The binder covers a patch of β-strands and adjoining loops on a DUF1934 family protein from an unclassified Streptococcus. The strands present mostly aliphatic and small polar side chains, with an arginine to one side, and a glutamate-rich loop borders them. The binder is a nanobody (VHH) that meets this surface with all three of its complementarity-determining regions (CDRs).

Target sequence: MTSIPLKENLFREKMTAVRIVHAETGQLLGSANSMDFYPNTLSLFAIVDFFKIKPRTNYVLTVTVILPENGANLLYATRVNLEEEKINYRDEQGYGLANGSFDFQLSLNTKTDCLLLFSLIDEEGNELDTAYNYFKFI

Starting nanobody sequence: EVQLQASGGGLVQPGGSLRLSCAASGISFSPIVMSWYRQAPGKQREVVATIIAEIDENYQDSVEGRFTISRDMAKNTVYLQMNSLKPEDTAVYFCNAKMLGLGGANYWGQGTQVTVSS

All structures and effects on binding described here are computed, not measured. Residues are numbered sequentially along each chain, without an antibody numbering scheme. Mutations are always in the binder, and each trial is built on and compared with the reference, the best design so far, which is initially the starting nanobody.

Trial 1 introduces Leu100→Ile/Gly101→Arg/Leu102→Ile in CDR3, and predicted binding is much weaker. Leu100 rests against target Ile121 and Glu127, whereas Ile100 only grazes the surface. The hydrogen bond from the backbone of residue 101 to target Glu127 disappears, and Ile102 still touches target Tyr132 but loses the hydrogen bond to it and the contact with Ile66. The whole segment loosens, though this trial cannot assign the loss to one mutation.

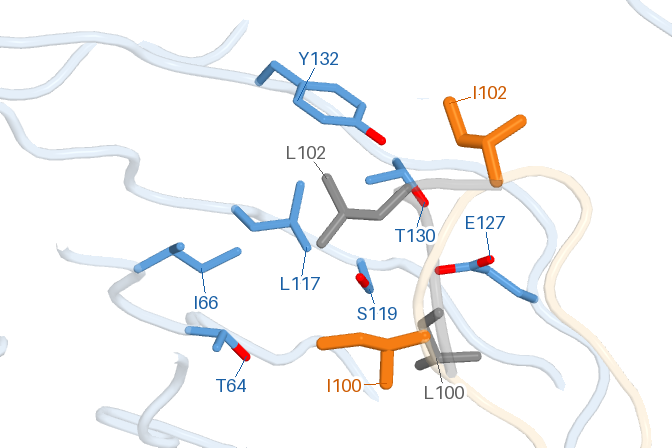
Leu100→Ile and Leu102→Ile, with old side chains in gray, new ones in orange and target residues, including Ile66, Glu127 and Tyr132, in blue. Each close-up shows one of several predicted models, with close polar atoms joined by dashes; only those that persist from model to model count as bonds in the text.

In trial 2, Phe29→Ile in CDR1 has a negative predicted effect. The phenyl ring lies against target Ala72, while isoleucine finds no lasting partner. Binder Ile32 and Ile52 also lose their contacts with target Leu74 and Glu123, respectively. A shorter, branched side chain probably cannot reach the surface that the ring covers.

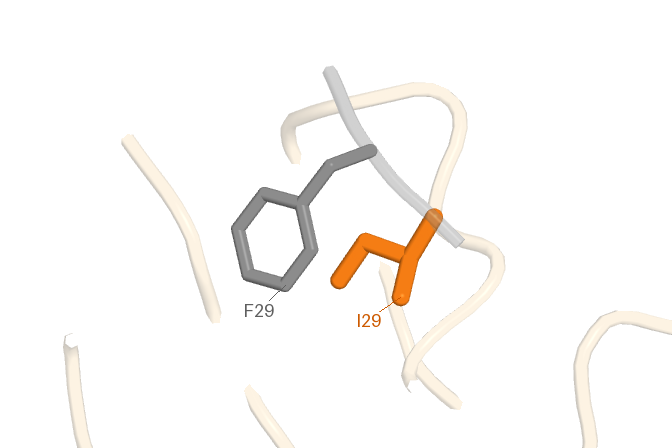
Phe29→Ile, with the old binder laid onto the new pose and no target residue near enough to draw.

Trial 3 combines Ser30→Glu/Met99→Ile, in CDR1 and CDR3, and leaves predicted binding about the same. Glu30 preserves the main-chain pairing with target Ala72 and adds a hydrogen bond to the backbone of Leu74, without evident benefit. Neither side chain at position 99 engages the target steadily. The mutations are not kept.

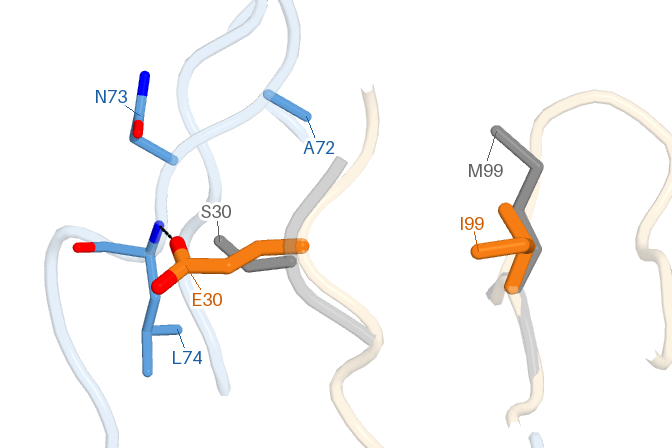
Ser30→Glu and Met99→Ile, shown with target Ala72, Asn73 and Leu74.

With Val33→Tyr/Leu100→Asn/Leu102→Ile in trial 4, predicted binding is far weaker. In the reference, Val33 of CDR1 sits against target Gly125, and the two CDR3 leucines cover target Ile121 and Ile66. The variant cannot be placed reliably, so its contacts are unknown. Crowding at position 33 and loss of hydrophobic surface at position 100 are plausible causes, but neither is isolated.

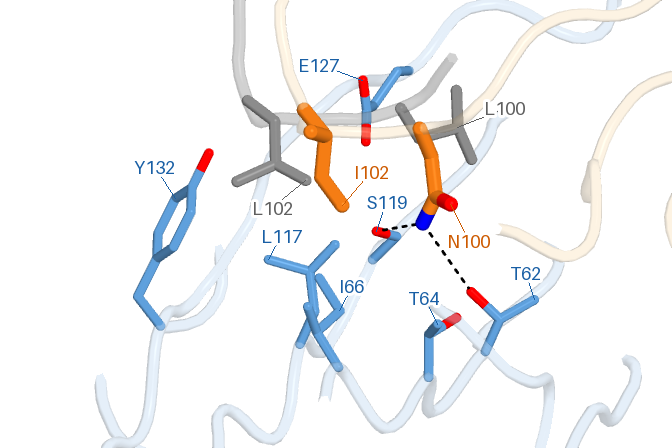
Leu100→Asn and Leu102→Ile, shown with target residues including Ile66, Leu117, Glu127 and Tyr132.

Trial 5 makes the single CDR3 mutation Lys98→Leu, whose predicted effect is strongly negative. Lysine only brushes target Gly125 and Asn126, and leucine brushes Gly125 alone. Farther along CDR3, the backbone hydrogen bond to target Tyr132 passes from Leu102 to Gly101. These small changes hardly explain so large a loss; the lysine may complement the acidic target loop or help shape CDR3.

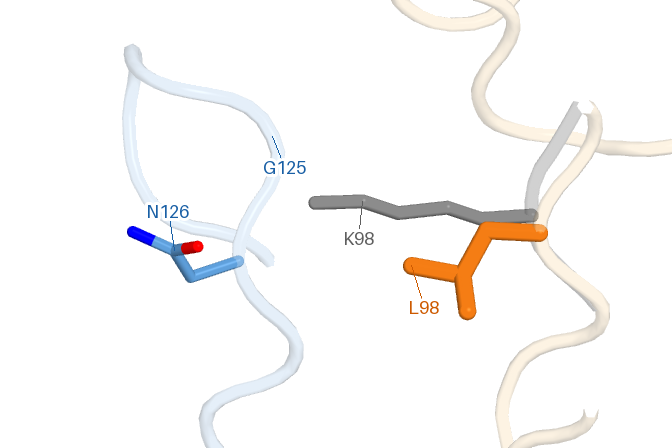
Lys98→Leu beside target Gly125 and Asn126.

Pro31→Val/Ile32→Ala/Leu100→Ile, spanning CDR1 and CDR3, gives weaker predicted binding in trial 6. Val31 gains contacts with target Ala72 and Asn73, but Ala32 no longer reaches Leu74, and Ile100 keeps target Ile121 while losing Glu127. New contacts from binder Asn58 and Lys98 to the acidic loop do not make up the difference. Loss of the hydrophobic contact at position 32 may contribute.

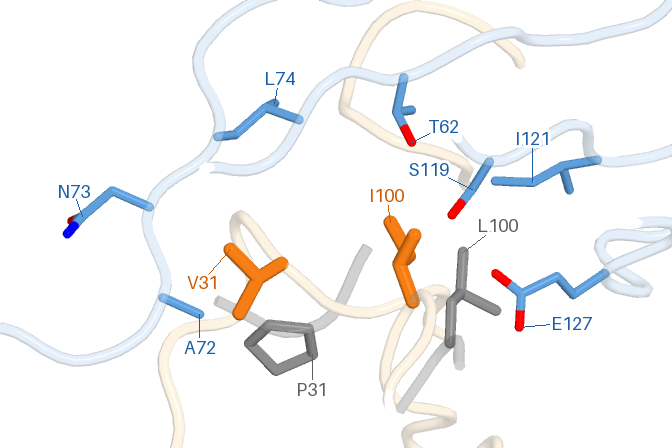
Leu100→Ile and Pro31→Val, shown with target residues including Ala72, Asn73, Ile121 and Glu127.

Trial 7 places Asn58→Lys in the binder's CDR2, with an essentially neutral predicted effect. The asparagine lightly touches target Glu123 and Glu124, and the lysine forms a salt bridge with Glu123. An exposed ion pair often does little more than repay the cost of shedding water, which may be the case here. The reference is unchanged.

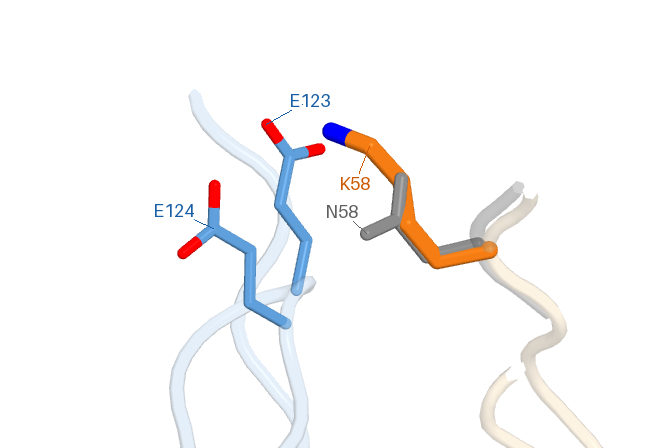
Binder Asn58→Lys next to target Glu123 and Glu124.

Trial 8 tests Gly101→Arg alone, and predicted binding becomes much weaker. The glycine backbone hydrogen-bonds to target Glu127, whereas the arginine variant has no dependable bound arrangement. Although a positive charge might seem to suit a nearby glutamate, the loop probably needs the small size or backbone freedom of glycine. This mutation could by itself account for the result of trial 1.

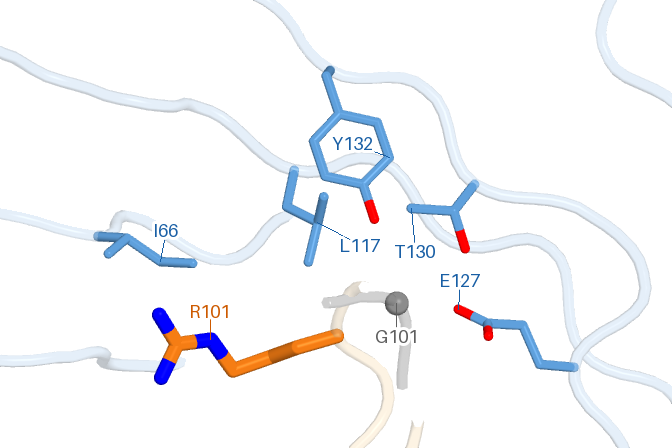
Gly101→Arg, shown with target Ile66, Leu117, Glu127, Thr130 and Tyr132.

In trial 9, Ser30→Leu/Ile52→His/Ile55→Asn across CDR1 and CDR2 has a large negative predicted effect. The binder shifts, and residue 30 loses its backbone pairing with target Ala72. His52 lies on target Thr62 and Leu74, away from the Val60 and Ile121 patch that Ile52 covers. Asn55 only skims target Arg79, where Ile55 lies along Ala77 to Arg79. Polar replacements seem poorly suited to these packing roles, although the three effects cannot be separated.

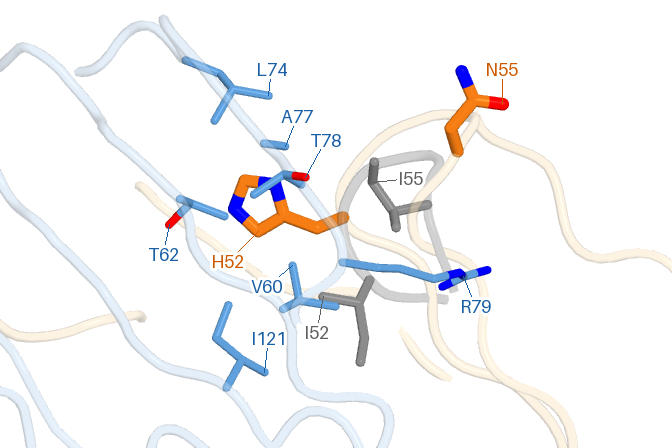
Ile52→His and Ile55→Asn, shown with target residues including Val60, Thr62, Leu74, Arg79 and Ile121.

Trial 10 carries Gly101→His/Leu102→Met in CDR3, and predicted binding is weaker. The backbone hydrogen bonds to target Glu127 and Tyr132 are lost, as is the packing against Ile66. His101 and Met102 make only glancing contact with target Leu117 and Tyr132, respectively, consistent with a side chain at position 101 keeping the loop from settling.

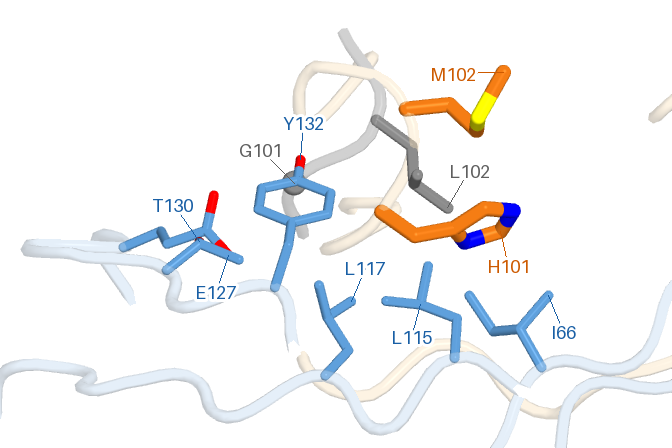
Gly101→His and Leu102→Met among target residues including Ile66, Leu117, Glu127 and Tyr132.

Trial 11 carries Phe29→Tyr/Pro31→Leu in CDR1, and predicted binding is stronger. Tyrosine maintains the ring contact with target Ala72, and Leu31, like the proline, has no persistent partner. The gains appear nearby: binder Ser30 hydrogen-bonds to the backbone of target Leu74, and binder Val33 reaches target Ile121. Removing proline may let CDR1 sit better, but the tyrosine could also contribute. This variant becomes the reference.

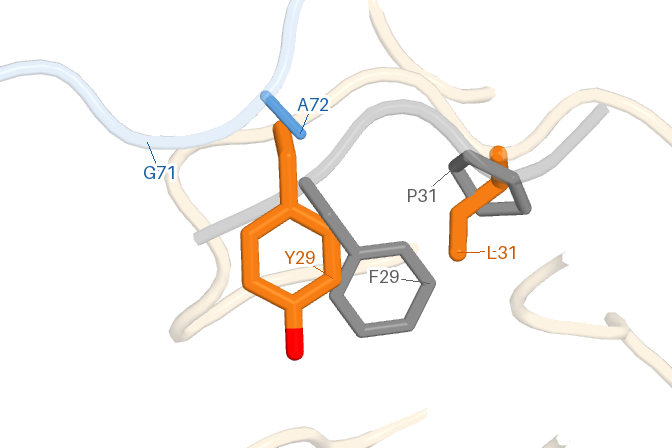
Phe29→Tyr and Pro31→Leu, shown with target Gly71 and Ala72.

For Tyr29→His/Lys98→Leu in trial 12, the predicted effect is negative. His29 still covers target Ala72 and adds Gly71, while Leu98 again loses the light contact with target Asn126. Binder Leu100 also gives up a contact with target Ser119 that is present in the new reference. Given trial 5, the lysine replacement is the likelier cause.

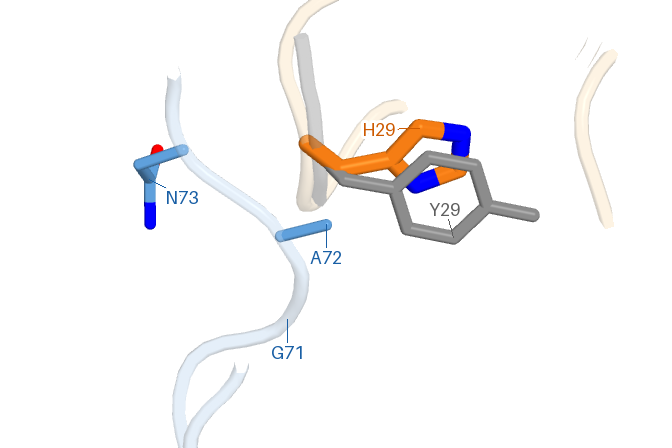
Tyr29→His beside target Gly71, Ala72 and Asn73.

Gly101→Val makes predicted binding far weaker in trial 13. Valine finds hydrophobic contacts with target Ile66, Ala72 and Leu117, but the backbone hydrogen bond to Glu127 is lost. Both neighbors suffer: Leu100 leaves target Ser119, and Leu102 loses target Ile66 and its hydrogen bond to Tyr132. Even a modest side chain here appears to gain its contacts at the expense of the surrounding loop.

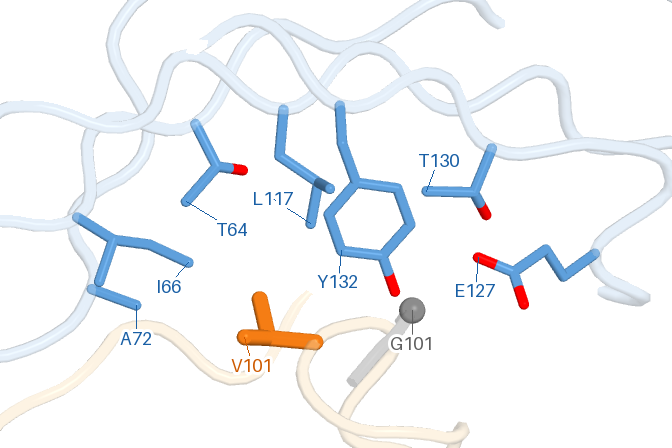
Gly101→Val among target residues including Ile66, Ala72, Leu117 and Glu127.

Trial 14 isolates Leu100→Ile, and the predicted effect is positive. Isoleucine retains target Ile121 and Glu127 and releases Ser119, while binder Lys98 gains a hydrogen bond to target Asn126. The β-branched side chain may position CDR3 better against the acidic loop. Its presence in trials 1 and 6 suggests that the accompanying mutations caused those losses, although the CDR1 background also differs. Ile100 is carried forward.

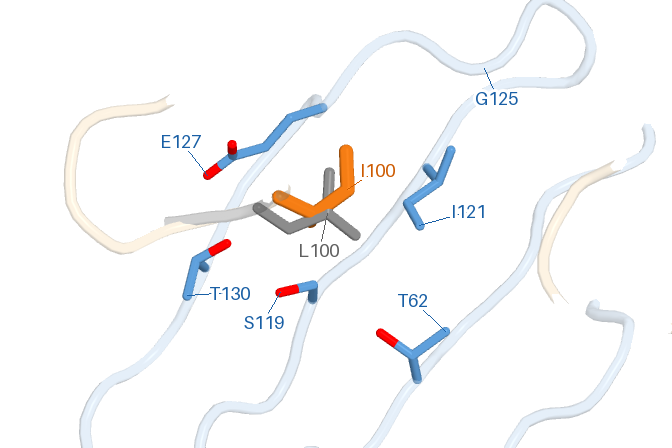
Leu100→Ile, shown with target residues including Ser119, Ile121 and Glu127.

Trial 15 alters CDR2 with Ile55→Val/Asp56→Leu/Glu57→Thr, giving stronger predicted binding. Val55 keeps target Ala77 and Thr78 and adds Val60, but loses its packing and backbone hydrogen bond with Arg79. Leu56 still touches Val60 and trades the aspartate's salt bridge with Arg79 for packing against target Asn58, Arg79 and Glu123. Position 57 has no steady contact before or after. Broader packing may outweigh the lost ion pair, and removing two negative charges may ease the approach to the acidic loop. All three mutations enter the reference.

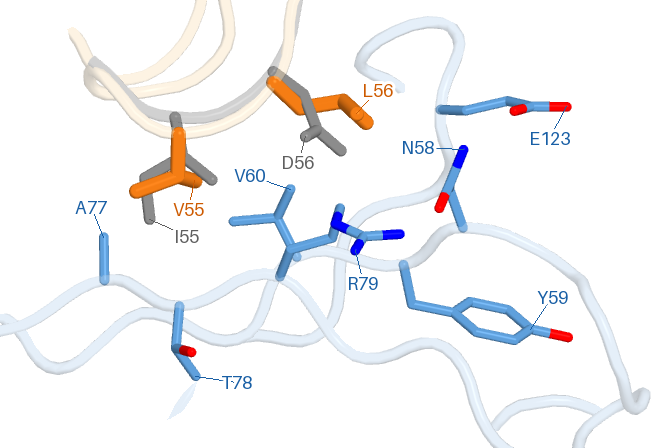
Ile55→Val and Asp56→Leu, shown with target residues including Asn58, Val60, Ala77, Arg79 and Glu123.

After Ser30→Val in trial 16, predicted binding is essentially unchanged. Valine keeps the backbone pairing with target Ala72 and the packing against Asn73 and Leu74, losing only the hydrogen bond to the Leu74 backbone. Together with trial 3, this suggests that the main chain matters more than the side chain at this CDR1 position. The reference retains serine.

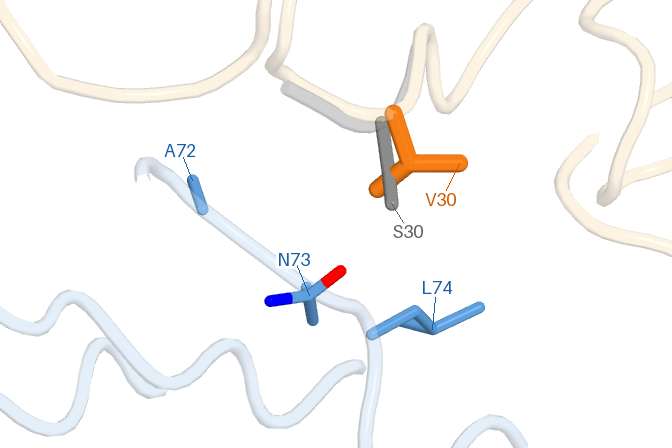
Ser30→Val alongside target Ala72, Asn73 and Leu74.

Trial 17 pairs Val55→Tyr/Leu102→Ile, and the predicted effect is strongly negative. Tyr55 leaves target Val60 but forms hydrogen bonds with Ala77 and Arg79. Ile102 still covers target Ile66 and Leu117, yet the backbone hydrogen bond to Tyr132 moves to binder Gly101, and binder Asn58 loses its bond to the backbone of target Glu123. Every variant containing Ile102 fares much worse, which casts suspicion on β-branching there, but that mutation is never tested alone and the bulky tyrosine may also be responsible.

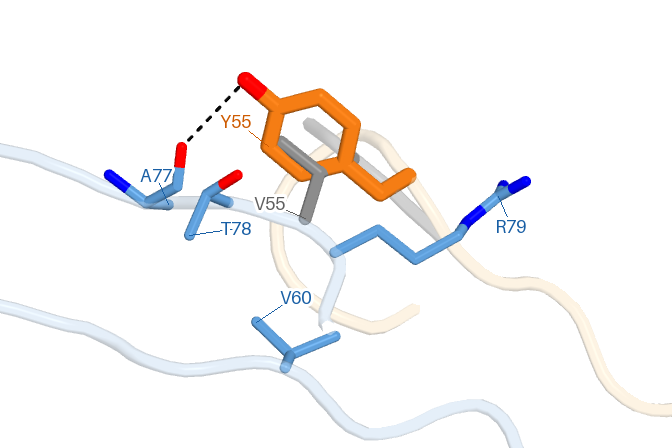
Val55→Tyr, shown with target Val60, Ala77, Thr78 and Arg79.

In trial 18, Ser28→Gly/Val55→Gly/Lys98→Met changes all three CDRs, and predicted binding is much weaker. In the reference, Ser28 pairs with the backbone of target Ala72, Val55 covers target Val60, Ala77 and Thr78, and Lys98 hydrogen-bonds to the backbone of target Gly125. The variant's placement is too uncertain to yield contacts. Greater loop flexibility, lost packing and removal of the lysine's amino group could each play a part.

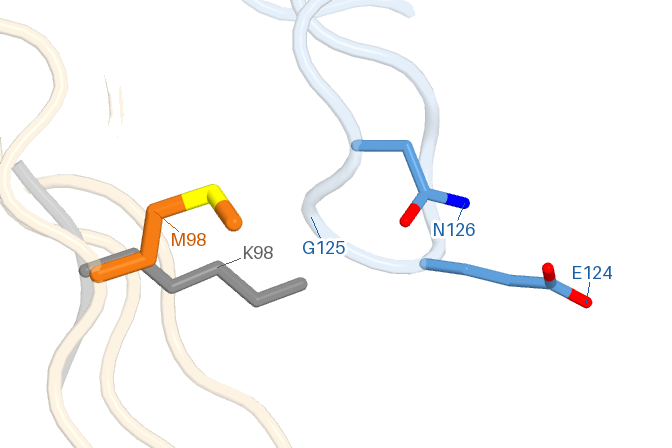
Lys98→Met near target Glu124, Gly125 and Asn126, with the variant laid onto the earlier design's pose.

The best design overall is that of trial 15, which differs from the start by Phe29→Tyr/Pro31→Leu/Ile55→Val/Asp56→Leu/Glu57→Thr/Leu100→Ile. Its predicted binding is much stronger than that of the starting nanobody, and its interface is modelled with confidence.

Final nanobody sequence: EVQLQASGGGLVQPGGSLRLSCAASGISYSLIVMSWYRQAPGKQREVVATIIAEVLTNYQDSVEGRFTISRDMAKNTVYLQMNSLKPEDTAVYFCNAKMIGLGGANYWGQGTQVTVSS

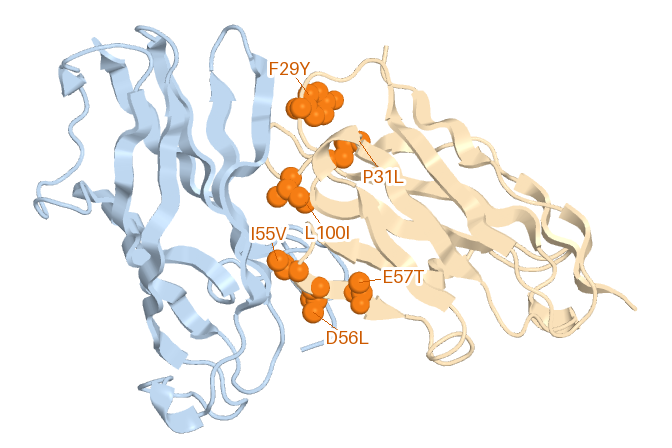
The whole final complex, with the target in pale blue, the binder in pale orange and side chains that differ from the start as orange spheres.

Against this target, the predictions favor a binder that combines backbone hydrogen bonds with mostly aliphatic packing. In CDR1, the main chain at positions 28 and 30 pairs with target Ala72, supported by an aromatic ring at 29 and by Ile32 against target Thr62 and Leu74. Position 30 tolerates serine, glutamate or valine, and Tyr29 and Leu31 are favored as a pair. In CDR2, aliphatic residues at 52, 55 and 56 gather around target Val60, with Ile52 extending to target Ile121. Salt bridges appear to count for less: adding one to target Glu123 is neutral, and the best design does without the one to Arg79.

In CDR3, the predictions favor lysine at 98 beside the acidic loop, isoleucine at 100 against target Ile121, glycine at 101 with its backbone bonded to target Glu127, and leucine at 102 over target Ile66 and Leu117. The clearest changes to avoid are a side chain at 101, leucine in place of Lys98 and isoleucine in place of the ring at 29. Combined mutations argue more tentatively against shortening Ile32, placing polar residues at 52, 55 or 100, using a very small or very large residue at 55, and putting isoleucine at 102.